# Variants of a minibinder against the ADAMTS13 CUB domain

The target was the CUB domain of human ADAMTS13 (a disintegrin and metalloproteinase with thrombospondin motifs 13).

Target sequence: CDMQLFGPWGEIVSPSLSPATSNAGGCRLFINVAPHARIAIHALATNMGAGTEGANASYILIRDTHSLRTTAFHGQQVLYWESESSQAEMEFSEGFLKAQASLRGQYWTLQSWVPEMQDPQSWKGKEGT

Starting binder sequence: SPSIAIDADLKRDENGDYILNFLARVNGKVAYRKSLTLTEEEADDFYVIFKREVPKILKKVLQ

Modelled complex:
Amino acid sequence: CDMQLFGPWGEIVSPSLSPATSNAGGCRLFINVAPHARIAIHALATNMGAGTEGANASYILIRDTHSLRTTAFHGQQVLYWESESSQAEMEFSEGFLKAQASLRGQYWTLQSWVPEMQDPQSWKGKEGT
Amino acid sequence: SPSIAIDADLKRDENGDYILNFLARVNGKVAYRKSLTLTEEEADDFYVIFKREVPKILKKVLQ
């Protein structure tokens, strides 16, 4: 189970346990923003379950695919995570899916490269006051 | 139940060794640290190593 998100911002909604996901051993979501930009993720994890053993361990794993920065989250929480590059991967463990856990939130671009020469007035708060 | 975040980074030391460092926070407080020295092959896919370690670290901090 692999999923992709593209664009400068968007909603993140975790997959549900289904016939398509039940044999995958987990699901992955790739988040892609513009080159030279970074990604912020802000989301709420709920109903995470208590599983900690082997394939029943319930976690959400987020990694930067270039810098290898990686964080695993377990338990109900609001999570905030930032990439160092323009692509992040979220993994929802098999235990997460089996527990019927949920993640819902959003991502957006940090330090976005904006074509300032094309439309600098829309970004007056950064350097073009 | 507690909220847990496990951070990992992979660094190369002065001798060229690959060191994978874990830091686990429980409810926002640092509760556990662990370091592994990886082979070149393991470092090329440290994500597999990370995923093997996550359940162990969860068990350790949750006892």
């Amino acid at each position: 189970c692999d999923m992709q998100l593209f664009g400068p911002w968007g909603e993140i909604v975790s997959p549900s346990l289904s016939p398509a996901t039940s044999n995958a051993g987990g699901c992955r979501l790739f988040i892609n923003v513009a080159p030279h930009a970074r990604i912020a993720i802000h989301a709420l994890a709920t109903n995470m379950g208590a599983g900690t053993e082997g394939a029943n361990a319930s976690y959400i794993l987020i990694r930067d695919t270039h810098s290898l920065r990686t964080t695993a989250f377990h338990g109900q929480q609001v999570l905030y995570w930032e990439s160092e590059s323009s692509q992040a991967e979220m993994e929802f463990s098999e235990g997460f899916l089996k527990a019927q856990a949920s993640l819902r939130g959003q991502y957006w671009t940090l330090q976005s490269w904006v074509p300032e020469m094309q439309d600098p007035q829309s970004w007056k708060g950064k350097e073009g006051t | 139940s507690p909220s847990i975040a496990i951070d990992a980074d992979l660094k190369r030391d002065e001798n060229g060794d690959y060191i994978l460092n874990f830091l686990a926070r429980v409810n926002g407080k640092v509760a556990y640290r662990k370091s592994l020295t990886l082979t070149e092959e393991e470092a090329d896919d440290f994500y597999v190593i990370f995923k093997r370690e996550v359940p162990k670290i969860l068990k350790k901090v949750l006892q």

Nothing was measured at the bench, and every structure and effect described here is a computed prediction.

(1) In the I4V, F46P and L58I variant, recognition of the target was predicted to be better. On the binder's first strand, Val4 kept the backbone hydrogen bonds that isoleucine had made to target His74 and Gln77. In the binder's second helix, Pro46 rested against target Leu68 just as phenylalanine had, while Ile58 held on to target Thr52 and His74 and also reached Tyr59. Binder Ile6 settled against target Ala72 as well. The added packing may have helped, but no single swap could be credited. All three were carried forward as the parent sequence, the best design so far.

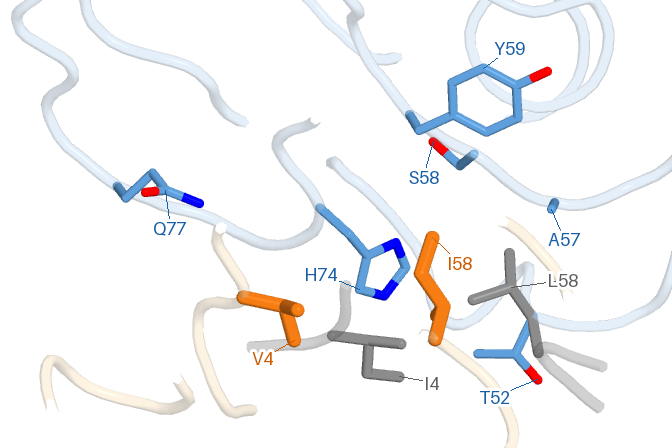
I4V and L58I are shown near target Thr52, Tyr59, His74 and Gln77, with old side chains in gray, new ones in orange and target residues in blue. The close-ups each come from a single predicted structure, whose polar contacts are dashed; the text follows the consensus of the predictions, so the two can differ.

(2) Once D44K, K56E and I58L were in the sequence, predicted affinity was lower. The charge reversal at binder position 44, in the first helix, removed a salt bridge to target Lys124, and leucine at 58 gave up the contact with target Tyr59. Binder position 56 had no lasting contact with either charge. Packing was also lost between binder Ile6 and target Ala72, and between binder Lys51 and target Leu61. Any of these losses could have contributed, and the parent sequence stayed as it was.

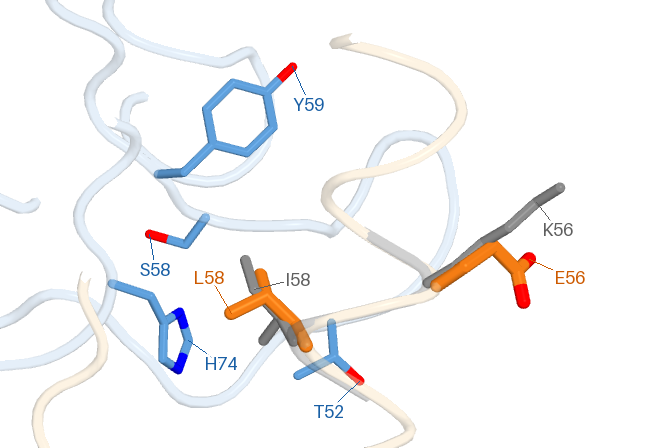
I58L and K56E are shown with target Thr52, Ser58, Tyr59 and His74.

(3) For P55V, the computed change in binding was negligible. In the binder's second helix, Pro55 had lain against target Ala57, whereas valine met Gly54 and Tyr59 in the same stretch of the target. Among other rearrangements, binder Phe50 left target Ala72 and picked up Arg63 and Leu68. The gains and losses seemed to cancel, and the swap was not kept.

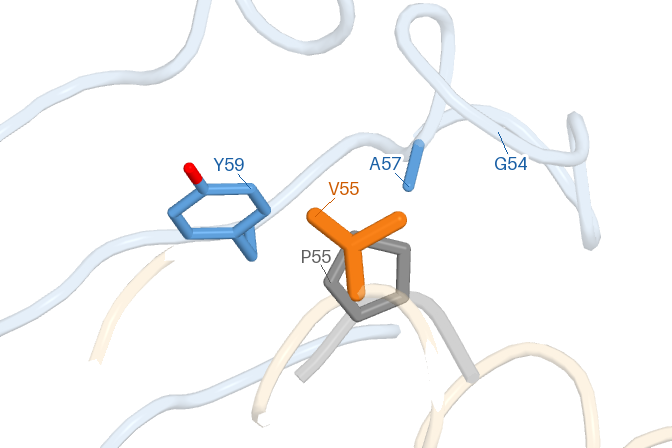
P55V is shown beside target Gly54, Ala57 and Tyr59.

(4) In the F50I variant, modelled recognition of the target improved. Binder Phe50 had reached from the second helix across Thr70, Thr71 and Ala72 of a target strand. Isoleucine touched only Thr70, and binder Ile6 lost its packing against target Ala72, so the contacts alone did not explain the gain. One possibility is that a smaller aliphatic side chain let the helix sit more comfortably against the target's sheet than the rigid ring did. F50I joined the parent sequence.

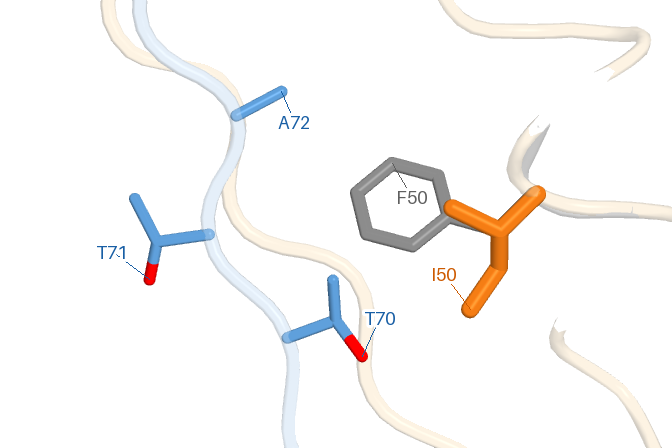
F50I is shown against target Thr70, Thr71 and Ala72.

(5) With P2S and D45G in place, expected affinity was essentially unchanged. Both positions lay in binder loops. Serine at 2 grazed target His74 and Gly75 as proline had, and glycine at 45 gave up only a glancing contact with target Arg63. Neither swap was carried forward.

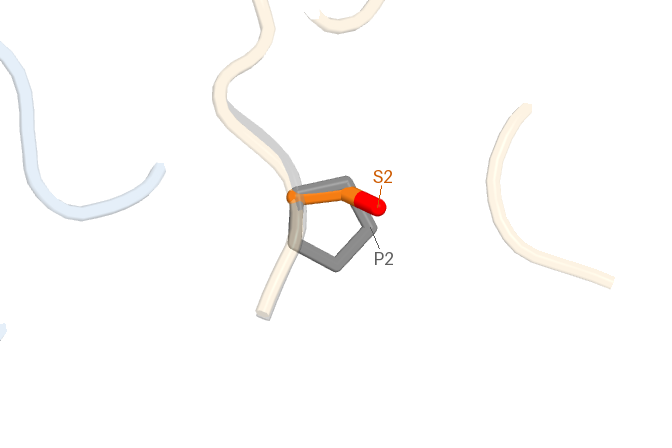
P2S is shown with no target residue near enough to draw.

(6) For V4N, P46V and K51F together, the predicted change in binding was a large decrease. Binder Lys51, in the second helix, had lain against target Leu61 and formed a salt bridge with Glu91, whereas phenylalanine only skimmed target Tyr59 and Glu91. Binder Tyr47 also lost its hydrogen bond to Glu91 and its packing against Leu61. Binder Asn4 and Val46 preserved their predecessors' contacts, although asparagine generally suits a strand less well than valine. Depriving the target's carboxylate of its partners was a plausible cause, but K51F was never tried alone. The parent sequence was retained.

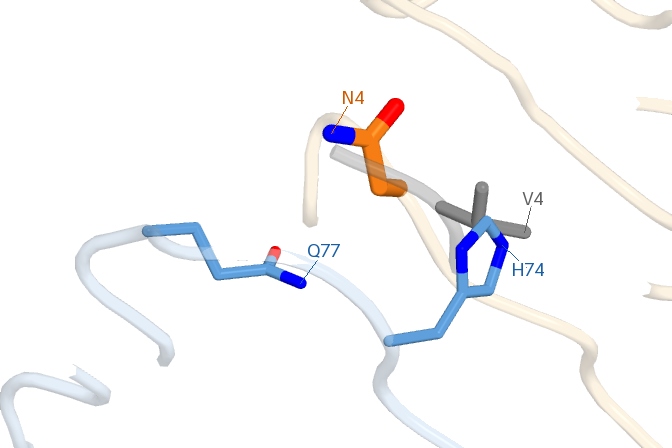
V4N is shown with target His74 and Gln77.

(7) In the D44K variant, recognition of the target was predicted to remain intact. In this parent sequence, binder Asp44 no longer had a stable partner on the target, so unlike in variant 2 there was no salt bridge to break. The lysine brushed target Leu68, binder Asp45 paired with target Arg63, and binder Ile58 slipped off target Tyr59. The swap was set aside.

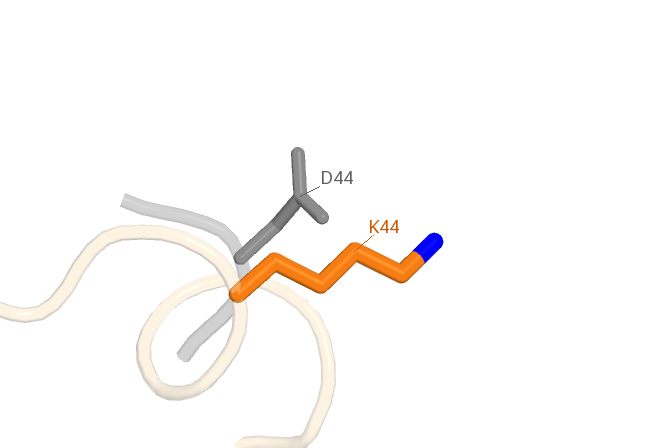
D44K is shown without target residues, none being close enough to include.

(8) Once P2Y, D7L and K59R were introduced, computed affinity fell. Binder Tyr2 made far more contact than proline had, including hydrogen bonds to target His74 and to the backbone of Gly49 and Gln76, and binder Asp9 gained a salt bridge to target Arg69. On the binder's strand, however, Leu7 touched target Gly128 and could not replace the aspartate's hydrogen bond to Thr71. In the second helix, Arg59 stayed against target Glu53 without the lysine's salt bridge. The polar losses may have outweighed the additions, and none of the swaps was kept.

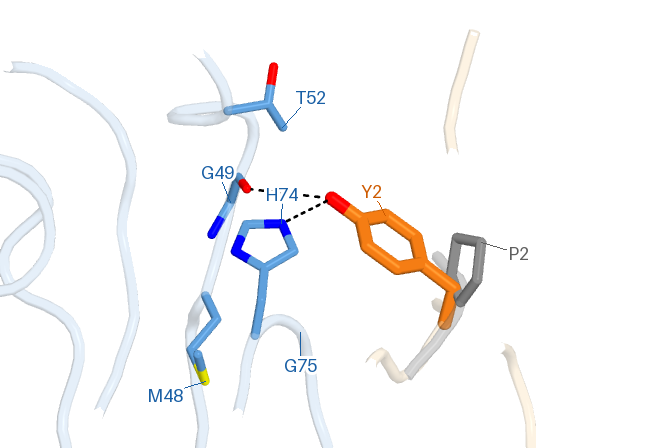
P2Y is shown among target Met48, Gly49, Thr52, His74 and Gly75.

(9) For S3P, the prediction was no real change in binding. Proline in the binder's N-terminal loop leaned on target Gln77 as serine had, suggesting that the hydroxyl was dispensable. Binder Ser1 gained a hydrogen bond to target His74, while binder Ile58 lost touch with target Tyr59. The parent sequence kept Ser3.

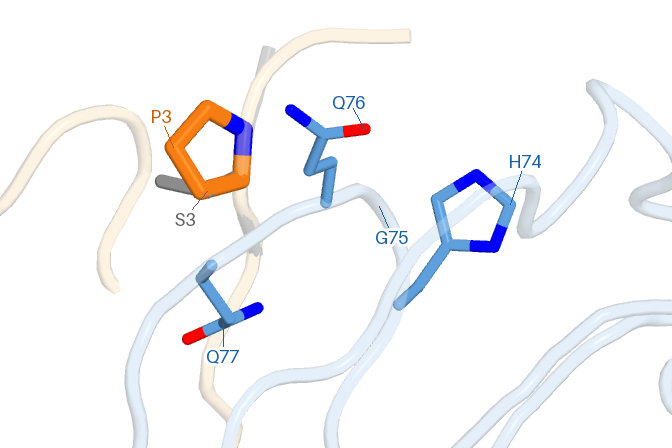
S3P is shown alongside target His74, Gly75, Gln76 and Gln77.

(10) In the variant with P2S alone, modelled recognition was about the same. Either residue at binder position 2 made only marginal contact with target His74 and Gly75, much as in variant 5. Binder Lys59 lost its packing against target Glu53 at no evident cost. The swap was not adopted.

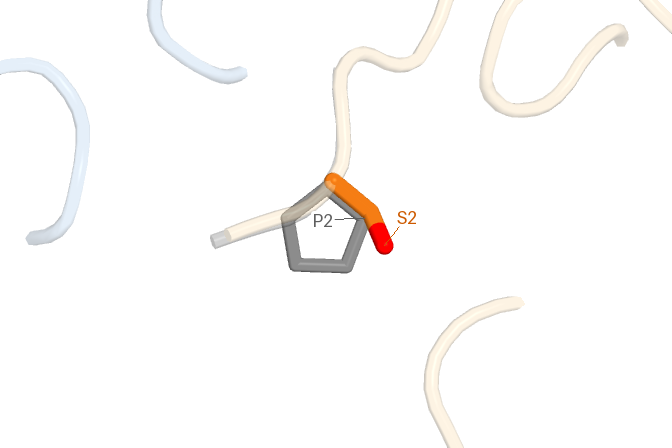
P2S is shown on its own, with no target residue within drawing range.

(11) With P55L in the sequence, predicted affinity held about level. Like valine before it, leucine at this binder helix position left target Ala57 for Tyr59. Binder Val54 and Ile58 both came away from that tyrosine, so the leucine may simply have taken over packing that its neighbours had supplied. Proline stayed in the parent sequence.

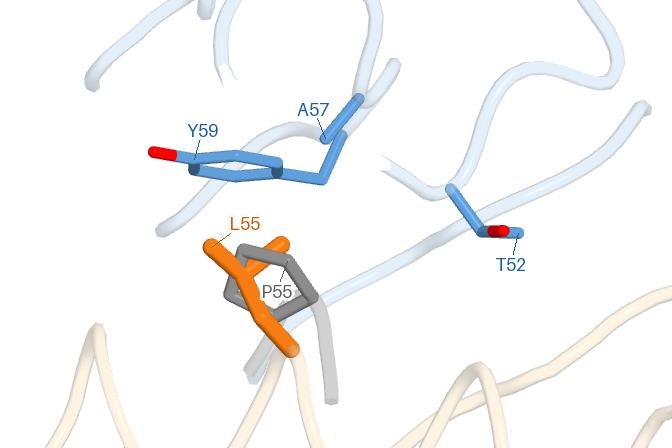
P55L is shown near target Thr52, Ala57 and Tyr59.

(12) For S3H with D7S, the computed change in binding was a slight decrease. In the binder's loop, His3 kept the contact with target Gln77 and added Gly75. The shorter Ser7 on the binder's strand scarcely reached target Thr70 and Thr71, and the aspartate's hydrogen bond to Thr71 was gone. Variant 8 had lost the same bond and also fared worse, which pointed to a role for Asp7, though neither variant isolated it. Both swaps were dropped.

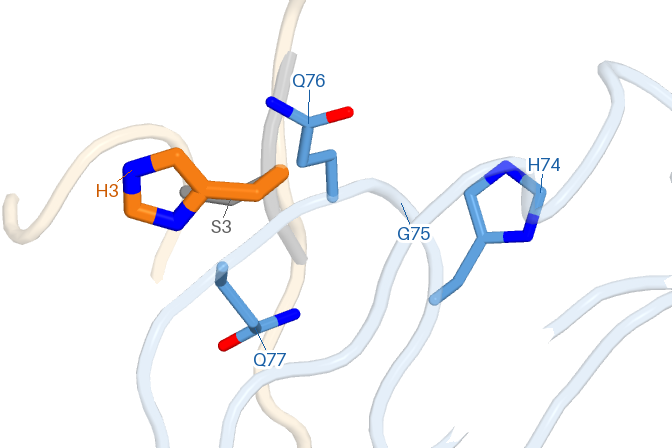
S3H is shown with target His74, Gly75, Gln76 and Gln77.

(13) In the R52K variant, recognition of the target was expected to be much as before. Although binder position 52 belonged to the helix that met the target, neither arginine nor lysine made a persistent contact, and the positive charge was conserved. The parent sequence was left alone.

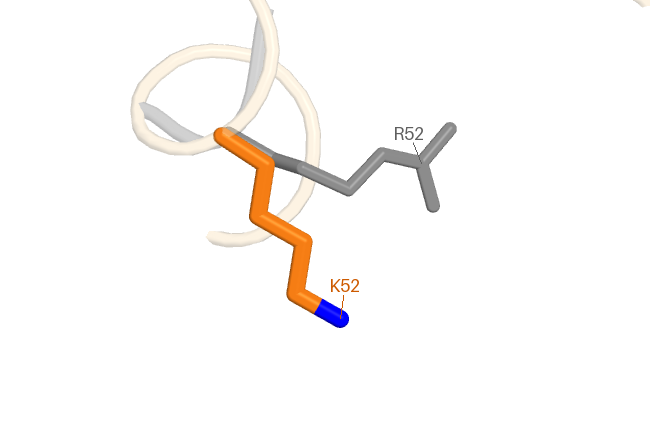
R52K is shown with no target residue close enough to appear.

(14) Once K59A was in the sequence, modelled affinity hardly moved. Trimming this binder helix residue to alanine removed its packing and salt bridge with target Glu53, while binder Pro55 shifted from target Ala57 to Gly54 and Tyr59. The ion pair apparently contributed little, as is common for salt bridges open to solvent, or the repacking made up for it. The swap was not retained.

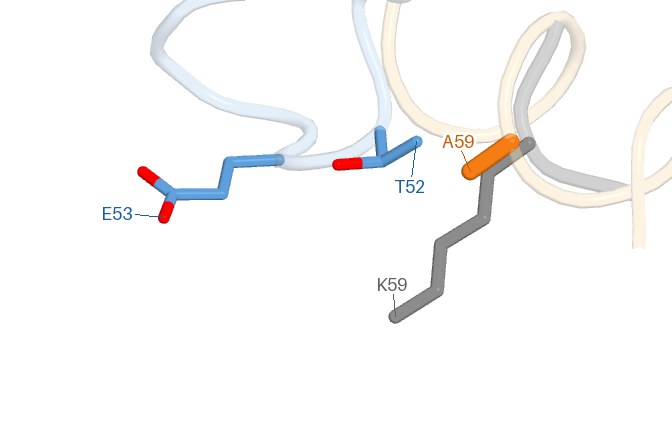
K59A is shown next to target Thr52 and Glu53.

(15) For A5V with A8T, the predicted change in binding was a slight increase. Both swaps lay on the binder's first strand. Val5 rested on target Phe73 as alanine had, and Thr8 kept the backbone pairing with target Thr70 while adding a side-chain hydrogen bond to that residue's backbone. Binder Ile6 also regained its packing against target Ala72. Beta-branched residues favor an extended chain, so a steadier strand may have helped alongside the new bond, though the swaps were not tested separately. Both were kept.

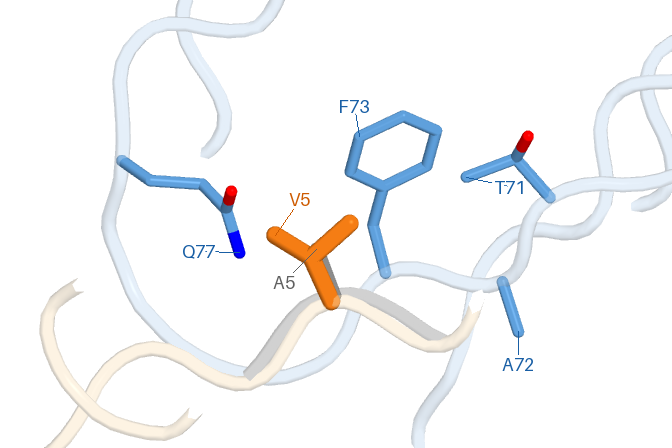
A5V is shown with target Thr71, Ala72, Phe73 and Gln77.

Variant 15 was the best design overall, differing from the start by I4V, A5V, A8T, F46P, F50I and L58I. It was predicted to bind far better than the starting design, and its interface was modelled with confidence.

Final binder sequence: SPSVVIDTDLKRDENGDYILNFLARVNGKVAYRKSLTLTEEEADDPYVIIKREVPKIIKKVLQ

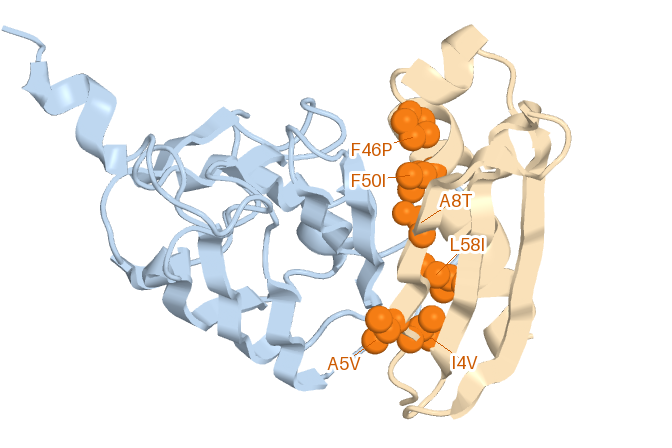
The whole final complex is shown with the target in pale blue, the binder in pale orange and the side chains that differ from the start as orange spheres.

Against this target, the predictions favored a binder strand pairing through its backbone at positions 4, 6 and 8 with target His74, Ala72 and Thr70. Beta-branched side chains suited that strand, with Val4 against target His74, Val5 on Phe73, Ile6 on Ala72 and Thr8 offering a hydroxyl to the backbone of Thr70. Binder position 7 seemed best left as an aspartate, able to hydrogen bond to target Thr71.

On the binder's second helix, the predictions favored compact nonpolar residues: Pro46 at target Leu68, Ile50 at Thr70, and Val54 and Ile58 around Tyr59. Isoleucine over phenylalanine at 50 was the only gain traced to a single swap. The target's charged residues were met by polar partners, with binder Tyr47 and Lys51 engaging Glu91 and binder Asp45 pairing with Arg63. Binder positions 2, 3, 44, 52, 55 and 59 tolerated the single swaps tried but gained nothing from them. The predictions argued against phenylalanine at 50 and, less certainly because the swaps came in groups, against asparagine at 4, a hydrophobic replacement for Lys51 and the loss of Asp7.